The target is an acylphosphatase from Arachnida.

Target sequence: MLQSVDFEVFGIVQGVFFRKYTRDKGKDLNLKGWCMNTSKGTVVGTMQGKEENIEEMKNWLRRTGSPMSKIEKCIFTNERHISKEEFSDFFIKKGDKMYSK

Starting minibinder sequence: MLSIKELVKLFFEVMKDIDEYDMKYGVLTDEEIEQLAMLSKEFFDLVEDSSPEKLKKHQEKLQELIEKEKKVFDESKNIKEVISIIKELVKVLQ

Predicted starting complex, target first:
Amino acid sequence: MLQSVDFEVFGIVQGVFFRKYTRDKGKDLNLKGWCMNTSKGTVVGTMQGKEENIEEMKNWLRRTGSPMSKIEKCIFTNERHISKEEFSDFFIKKGDKMYSK
Amino acid sequence: MLSIKELVKLFFEVMKDIDEYDMKYGVLTDEEIEQLAMLSKEFFDLVEDSSPEKLKKHQEKLQELIEKEKKVFDESKNIKEVISIIKELVKVLQ
């Protein structure tokens, strides 16, 4: 069963390679979506894929993150079942550009 | 002479600059990012675990290395040298 979840991660999550580690973890879990920094100092995004992999990613976002990150709170919203994934990869957004590598 | 708190803040600012630089240009290898992230965590953990007396004893050396790290990155973007300097920082406190 495919699921879509939006997330926002609060804490020390900018300037600690968090977006890179999030993209890489999402790819490792065969998830599609994106993440980006916000002006208020959080990291937001969308992740889509198999429900069991979404649950593993939620746990990683809550408890692990990048080595230097300090995760204070993680909010998951817009949780829904989907029939197909809406992205081709897991991207990092910055401004209007998207990075998948 | 900067306080230990100010030195840690300066170190973090350099790491933030490197992260933003790589996000803009994509020039760091995965290995370089992993080394920067893991060594920085080790350094912060050592600072947190060190007594105030130990930190004061090494304060001049820490300042020298952190200022060198900043200068090397600001002027040359030489990531291998930055990684080497962070390794030296870790050794100071081990």

All structures and binding outcomes here are computed predictions, not measurements.

The first mutant carries K16F, and the predicted outcome is improved engagement of the target. On binder helix 1, the lysine touches only target G15, whereas the phenylalanine lies against both Q14 and G15. A flat ring probably covers this loop better than a flexible, charged chain does. This mutant becomes the current lead.

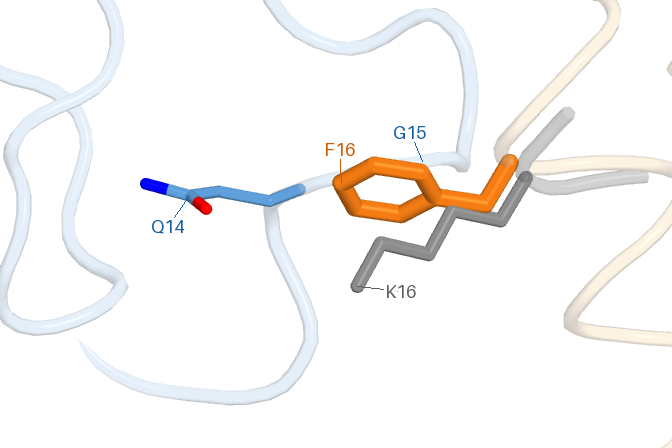
K16F beside target Q14 and G15, with the old side chain in gray, the new one in orange and target residues in blue. Dashes in these pictures mark polar contacts in a single prediction; the text follows the consensus of the predictions, so the two can differ.

After D22A, predicted affinity stands far above that of the current lead. The helix 1 aspartate packs and forms a salt bridge with target K20, while alanine only grazes target F17. Binder E20 also loses its salt bridge to target K94. These losses do not explain the gain, though a carboxylate may be costly to shield from water so near F17. D22A is carried forward with K16F.

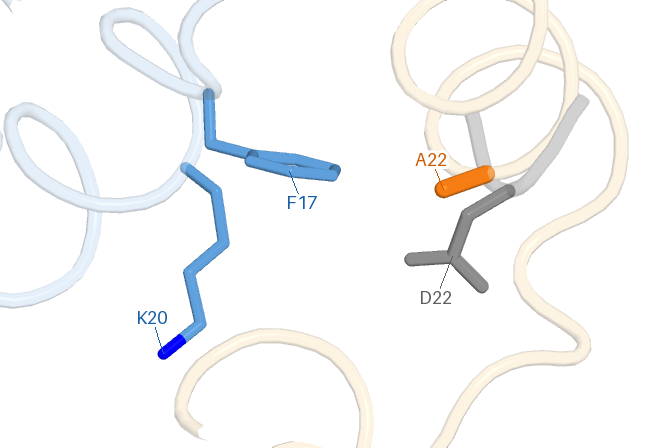
D22A with target F17 and K20.

Together, F16L, M23Y and A37F render the binder far less potent in the prediction. In the current lead, binder F16 covers target Q14 and G15, binder M23 meets target R19, K20 and I92, and binder A37, on helix 2, sits against target Y21 and P67. The mutant cannot be placed reliably on the target. The new rings may crowd the interface, but no mutation can be blamed alone.

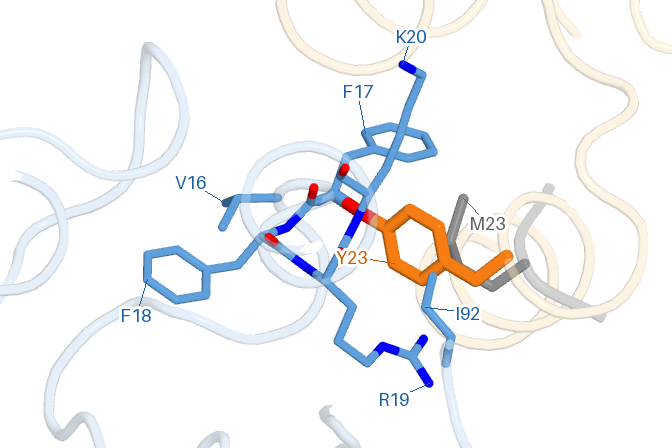
M23Y among target F17, R19, K20 and I92.

The F12W, A22Y and K41W mutant is modelled as a much weaker binder than the current lead. W12 keeps target I12 and adds V16, while Y22 leans on target F17 and K20 and hydrogen-bonds to R23. However, W41 retains target M68 without P67, binder A37 leaves target Y21 and P67, and binder M23 leaves target K20. The added bulk may buy local contacts at the cost of unseating helix 2.

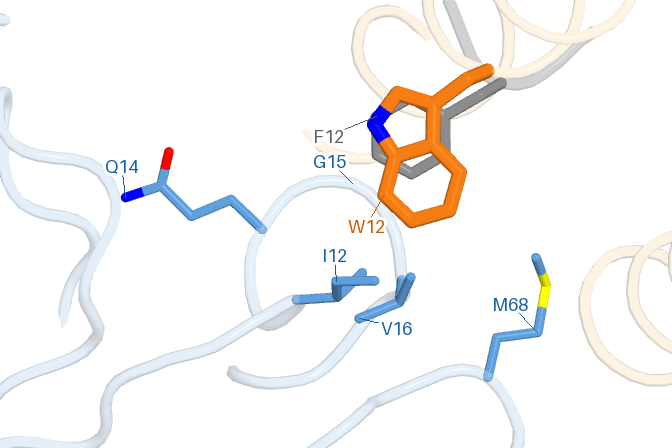
F12W near target I12, V16 and M68.

For D19F, E20Q and L36V, the computed outcome is a large loss of binding. In the current lead, D19 on helix 1 hydrogen-bonds to the backbone of target G15, V16 and F17 and forms a salt bridge with R19. Binder E20 also pairs with target R19, and L36 on helix 2 rests against target F17. The mutant has no trustworthy pose, plausibly because it removes both acids and shortens a hydrophobic contact.

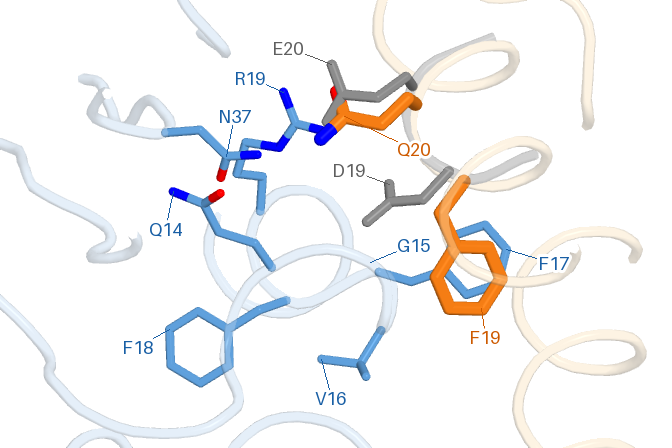
D19F and E20Q laid onto the earlier design's pose, with target G15, V16, F17, R19 and N37.

With Y25F, expected affinity is about level with that of the current lead. Neither ring at this helix 1 position keeps a lasting contact with the target, so the hydroxyl appears to contribute little. The current lead keeps Y25.

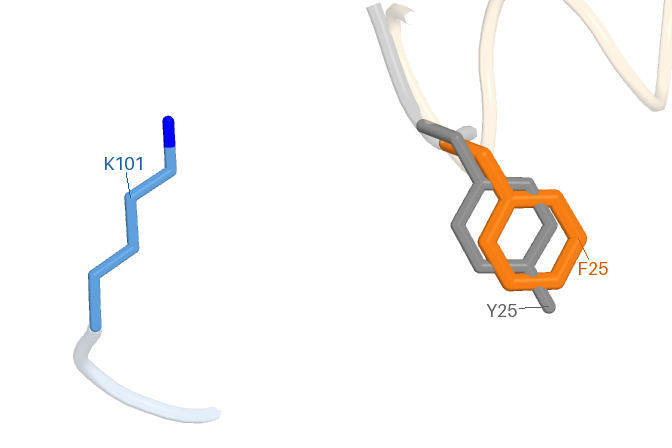
Y25F with target K101.

Combining F12L, D19Y and A22Y makes predicted binding far weaker. In the current lead, binder F12 contacts target I12, binder D19 holds the backbone of target G15 through F17, and binder A22 brushes target F17. No dependable placement emerges for the mutant. Tyrosine is unlikely to reproduce the aspartate's hydrogen bonds, and two large rings about a helical turn apart may not fit.

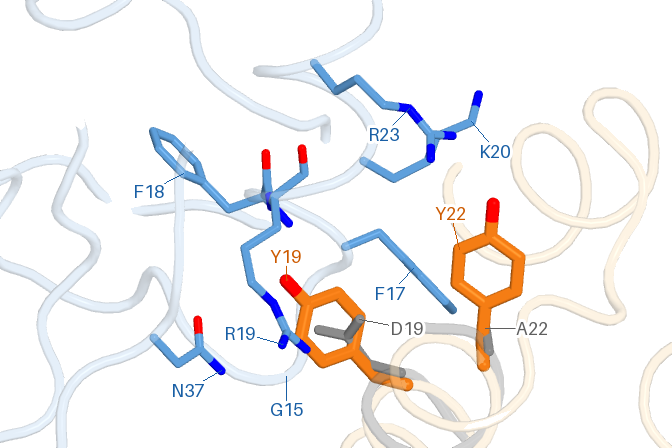
D19Y and A22Y overlaid on the earlier design's pose, with target F17, R19, K20 and R23.

The E20L mutant is predicted to bind about as well as the current lead. The glutamate forms a salt bridge with target R19 and a hydrogen bond to N37, and leucine scarcely reaches either. Binder D30 meanwhile gains packing against target K20. That may compensate, or the glutamate's bonds may be worth little more than its interactions with water. E20 stays.

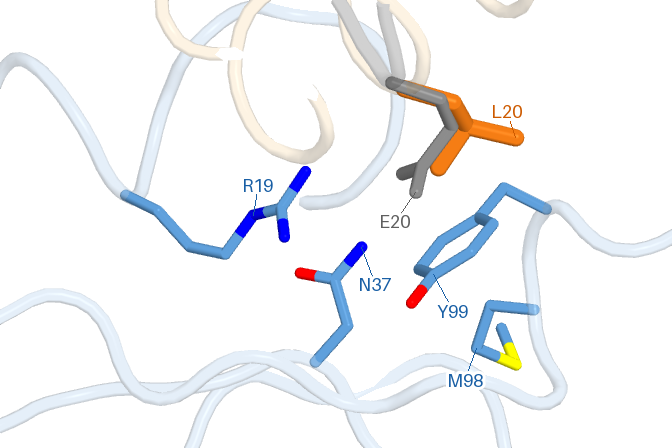
E20L with target R19, N37, M98 and Y99.

The modelled outcome of E34Q is essentially no change in binding. On helix 2, the glutamate only skims target Y21, whereas glutamine hydrogen-bonds to it. The new bond probably just replaces one to solvent, and the mutation is not kept.

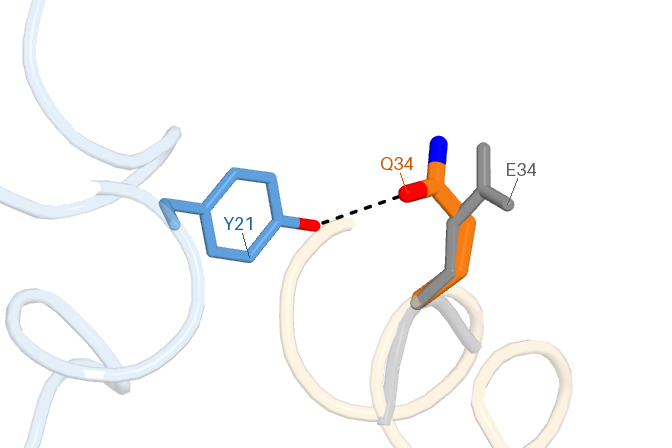
E34Q beside target Y21.

After E20K, D30L and I33K, computed affinity falls far below that of the current lead. Before mutation, binder E20 pairs with target R19. On helix 2, D30 pairs with target K20, despite the nearby like charge of target D24, and I33 packs against target F17 and K20. The mutant's pose is uncertain, but its lysines would plausibly be repelled by this basic patch, and target F17 would lose a hydrophobic neighbour.

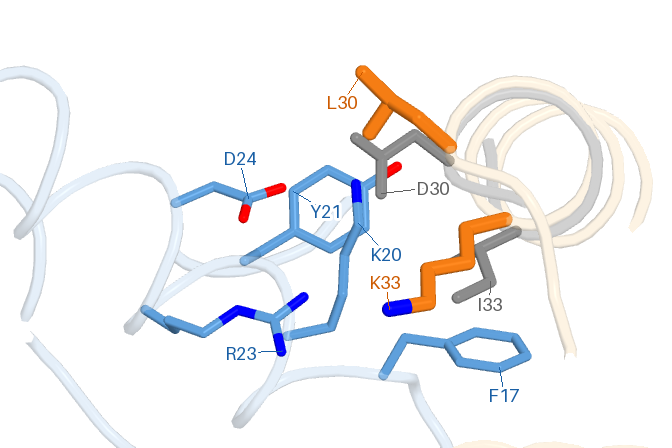
I33K and D30L laid onto the earlier design's pose, with target F17, K20, Y21 and D24.

F16Q, D19R and A37K together leave the binder with far lower predicted potency. They replace the ring against target Q14 and G15, the acid that grips the loop backbone, and the methyl group against target Y21 and P67. With no reliable pose, the new contacts are unknown. Arginine may repel target R19, and lysine may be too long and polar for the alanine's site.

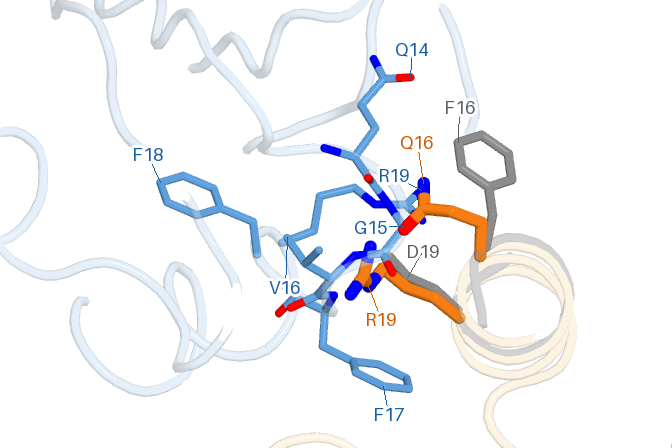
D19R and F16Q overlaid on the earlier design's pose, with target Q14 through R19.

The Y25W mutant differs little from the current lead in expected binding. Like tyrosine and phenylalanine, tryptophan finds no stable contact with the target, which suggests that position 25 lies outside the working interface. The mutation is dropped.

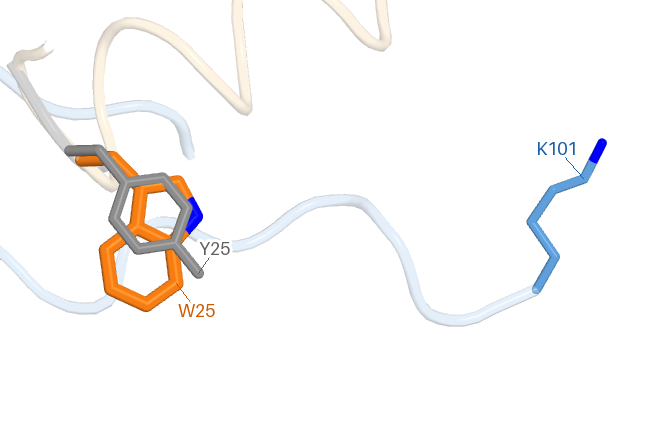
Y25W with target K101.

For F12Y, D19G and E20K, the predicted result is a large loss of engagement. The original residues supply packing against target I12, hydrogen bonds to the target's loop backbone and N37, and salt bridges to its R19. The mutant settles into no convincing pose. Glycine cannot replace the carboxylate and may loosen helix 1, while lysine reverses a charge facing target R19, but these effects are not separated here.

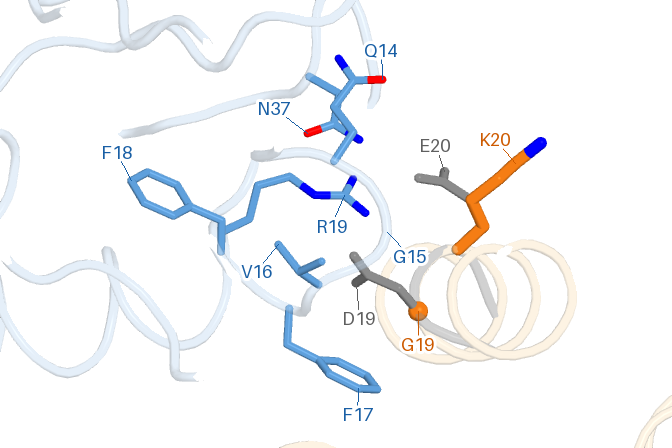
D19G and E20K laid onto the earlier design's pose, with target G15, V16, F17, R19 and N37.

With D19A alone, modelled affinity stands far below that of the current lead. Alanine still packs against target G15 and F17, but gives up the backbone hydrogen bonds and the salt bridge to target R19. Binder M15, E20 and M23 also lose target F17, N37 and I92, respectively. The carboxylate therefore seems to anchor this stretch of helix 1, and its removal could account for much of the loss in the combined mutants that alter D19.

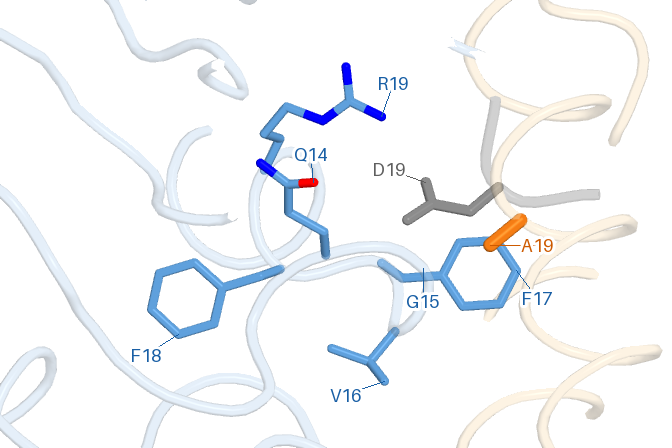
D19A beside target Q14 through R19.

F12R renders the binder neither clearly more nor less potent in the prediction. Phenylalanine sits against target I12, while arginine makes only glancing contact with target I12 and M68. An aromatic ring appears dispensable at this helix 1 position. The current lead is unchanged.

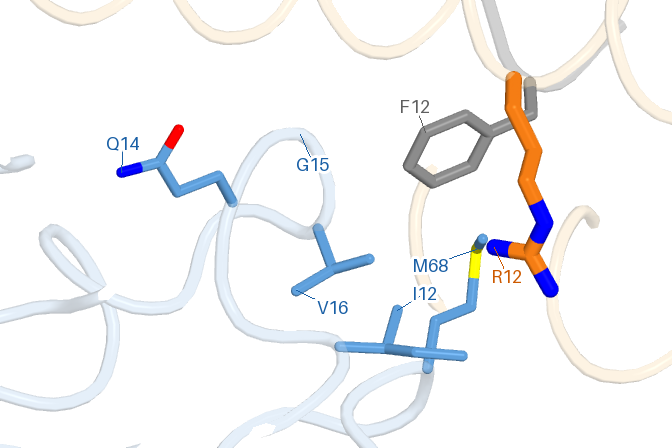
F12R near target I12, V16 and M68.

The F12R, S40G and F44L mutant is predicted to be a stronger binder than the current lead. Here R12 packs against target I12, as F12 does. On helix 2, S40 and F44 both rest on target M68, whereas G40 and L44 hardly reach it, and binder M15 gains contact with it instead. Smaller side chains may let target M68 settle against helix 1. F12R alone is neutral, so the gain seems to need at least one helix 2 mutation, though neither is tested alone. All three are kept.

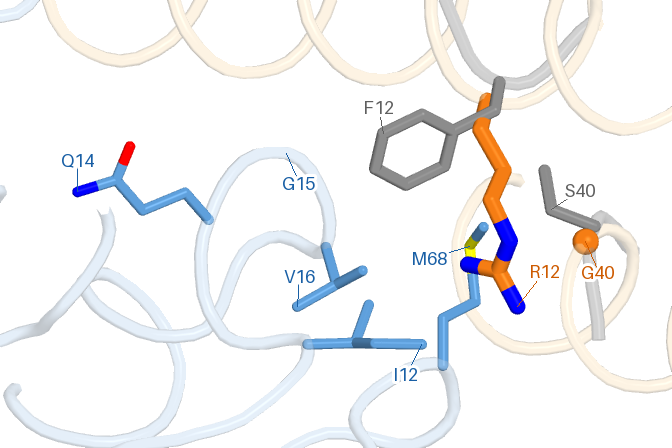
F12R and S40G with target I12, V16 and M68.

This mutant is the best design overall. It carries F12R, K16F, D22A, S40G and F44L, has a confidently modelled interface, and is predicted to bind far better than the start.

Final sequence: MLSIKELVKLFREVMFDIDEYAMKYGVLTDEEIEQLAMLGKEFLDLVEDSSPEKLKKHQEKLQELIEKEKKVFDESKNIKEVISIIKELVKVLQ

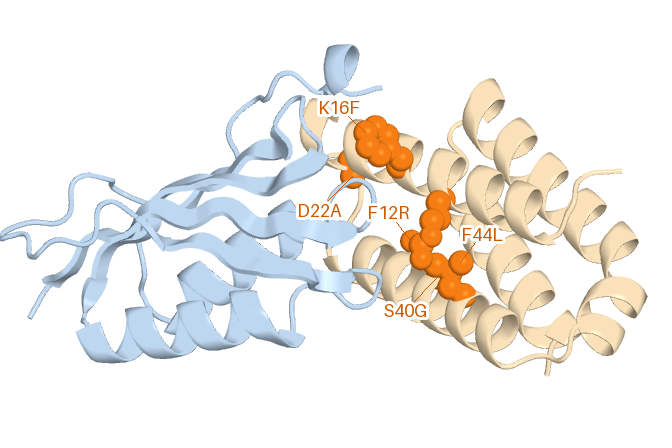
The whole final complex, with the target in pale blue, the binder in pale orange and side chains that differ from the start as orange spheres.

The predictions favor a binder anchored by aspartate at position 19, bonded to the backbone of target G15, V16 and F17 and paired with target R19. They prefer phenylalanine to lysine at binder position 16 and, strongly, alanine to aspartate at 22. In the best design, hydrophobic binder residues M15, I18, I33 and L36 surround target F17, binder M23 reaches target I92, and the small binder A37 fits against target Y21 and P67, although none is tested singly. Smaller side chains at binder positions 40 and 44, facing target M68, are favored in combination with R12.

Binder positions 12, 20, 25 and 34 tolerate the single mutations tried, so gaining or losing a polar contact need not change predicted binding. The predictions argue most directly against replacing D19. On the less specific evidence of combined mutants, they also disfavor bulky rings at binder positions 22, 23, 37 and 41, and positive charges facing target R19 and K20.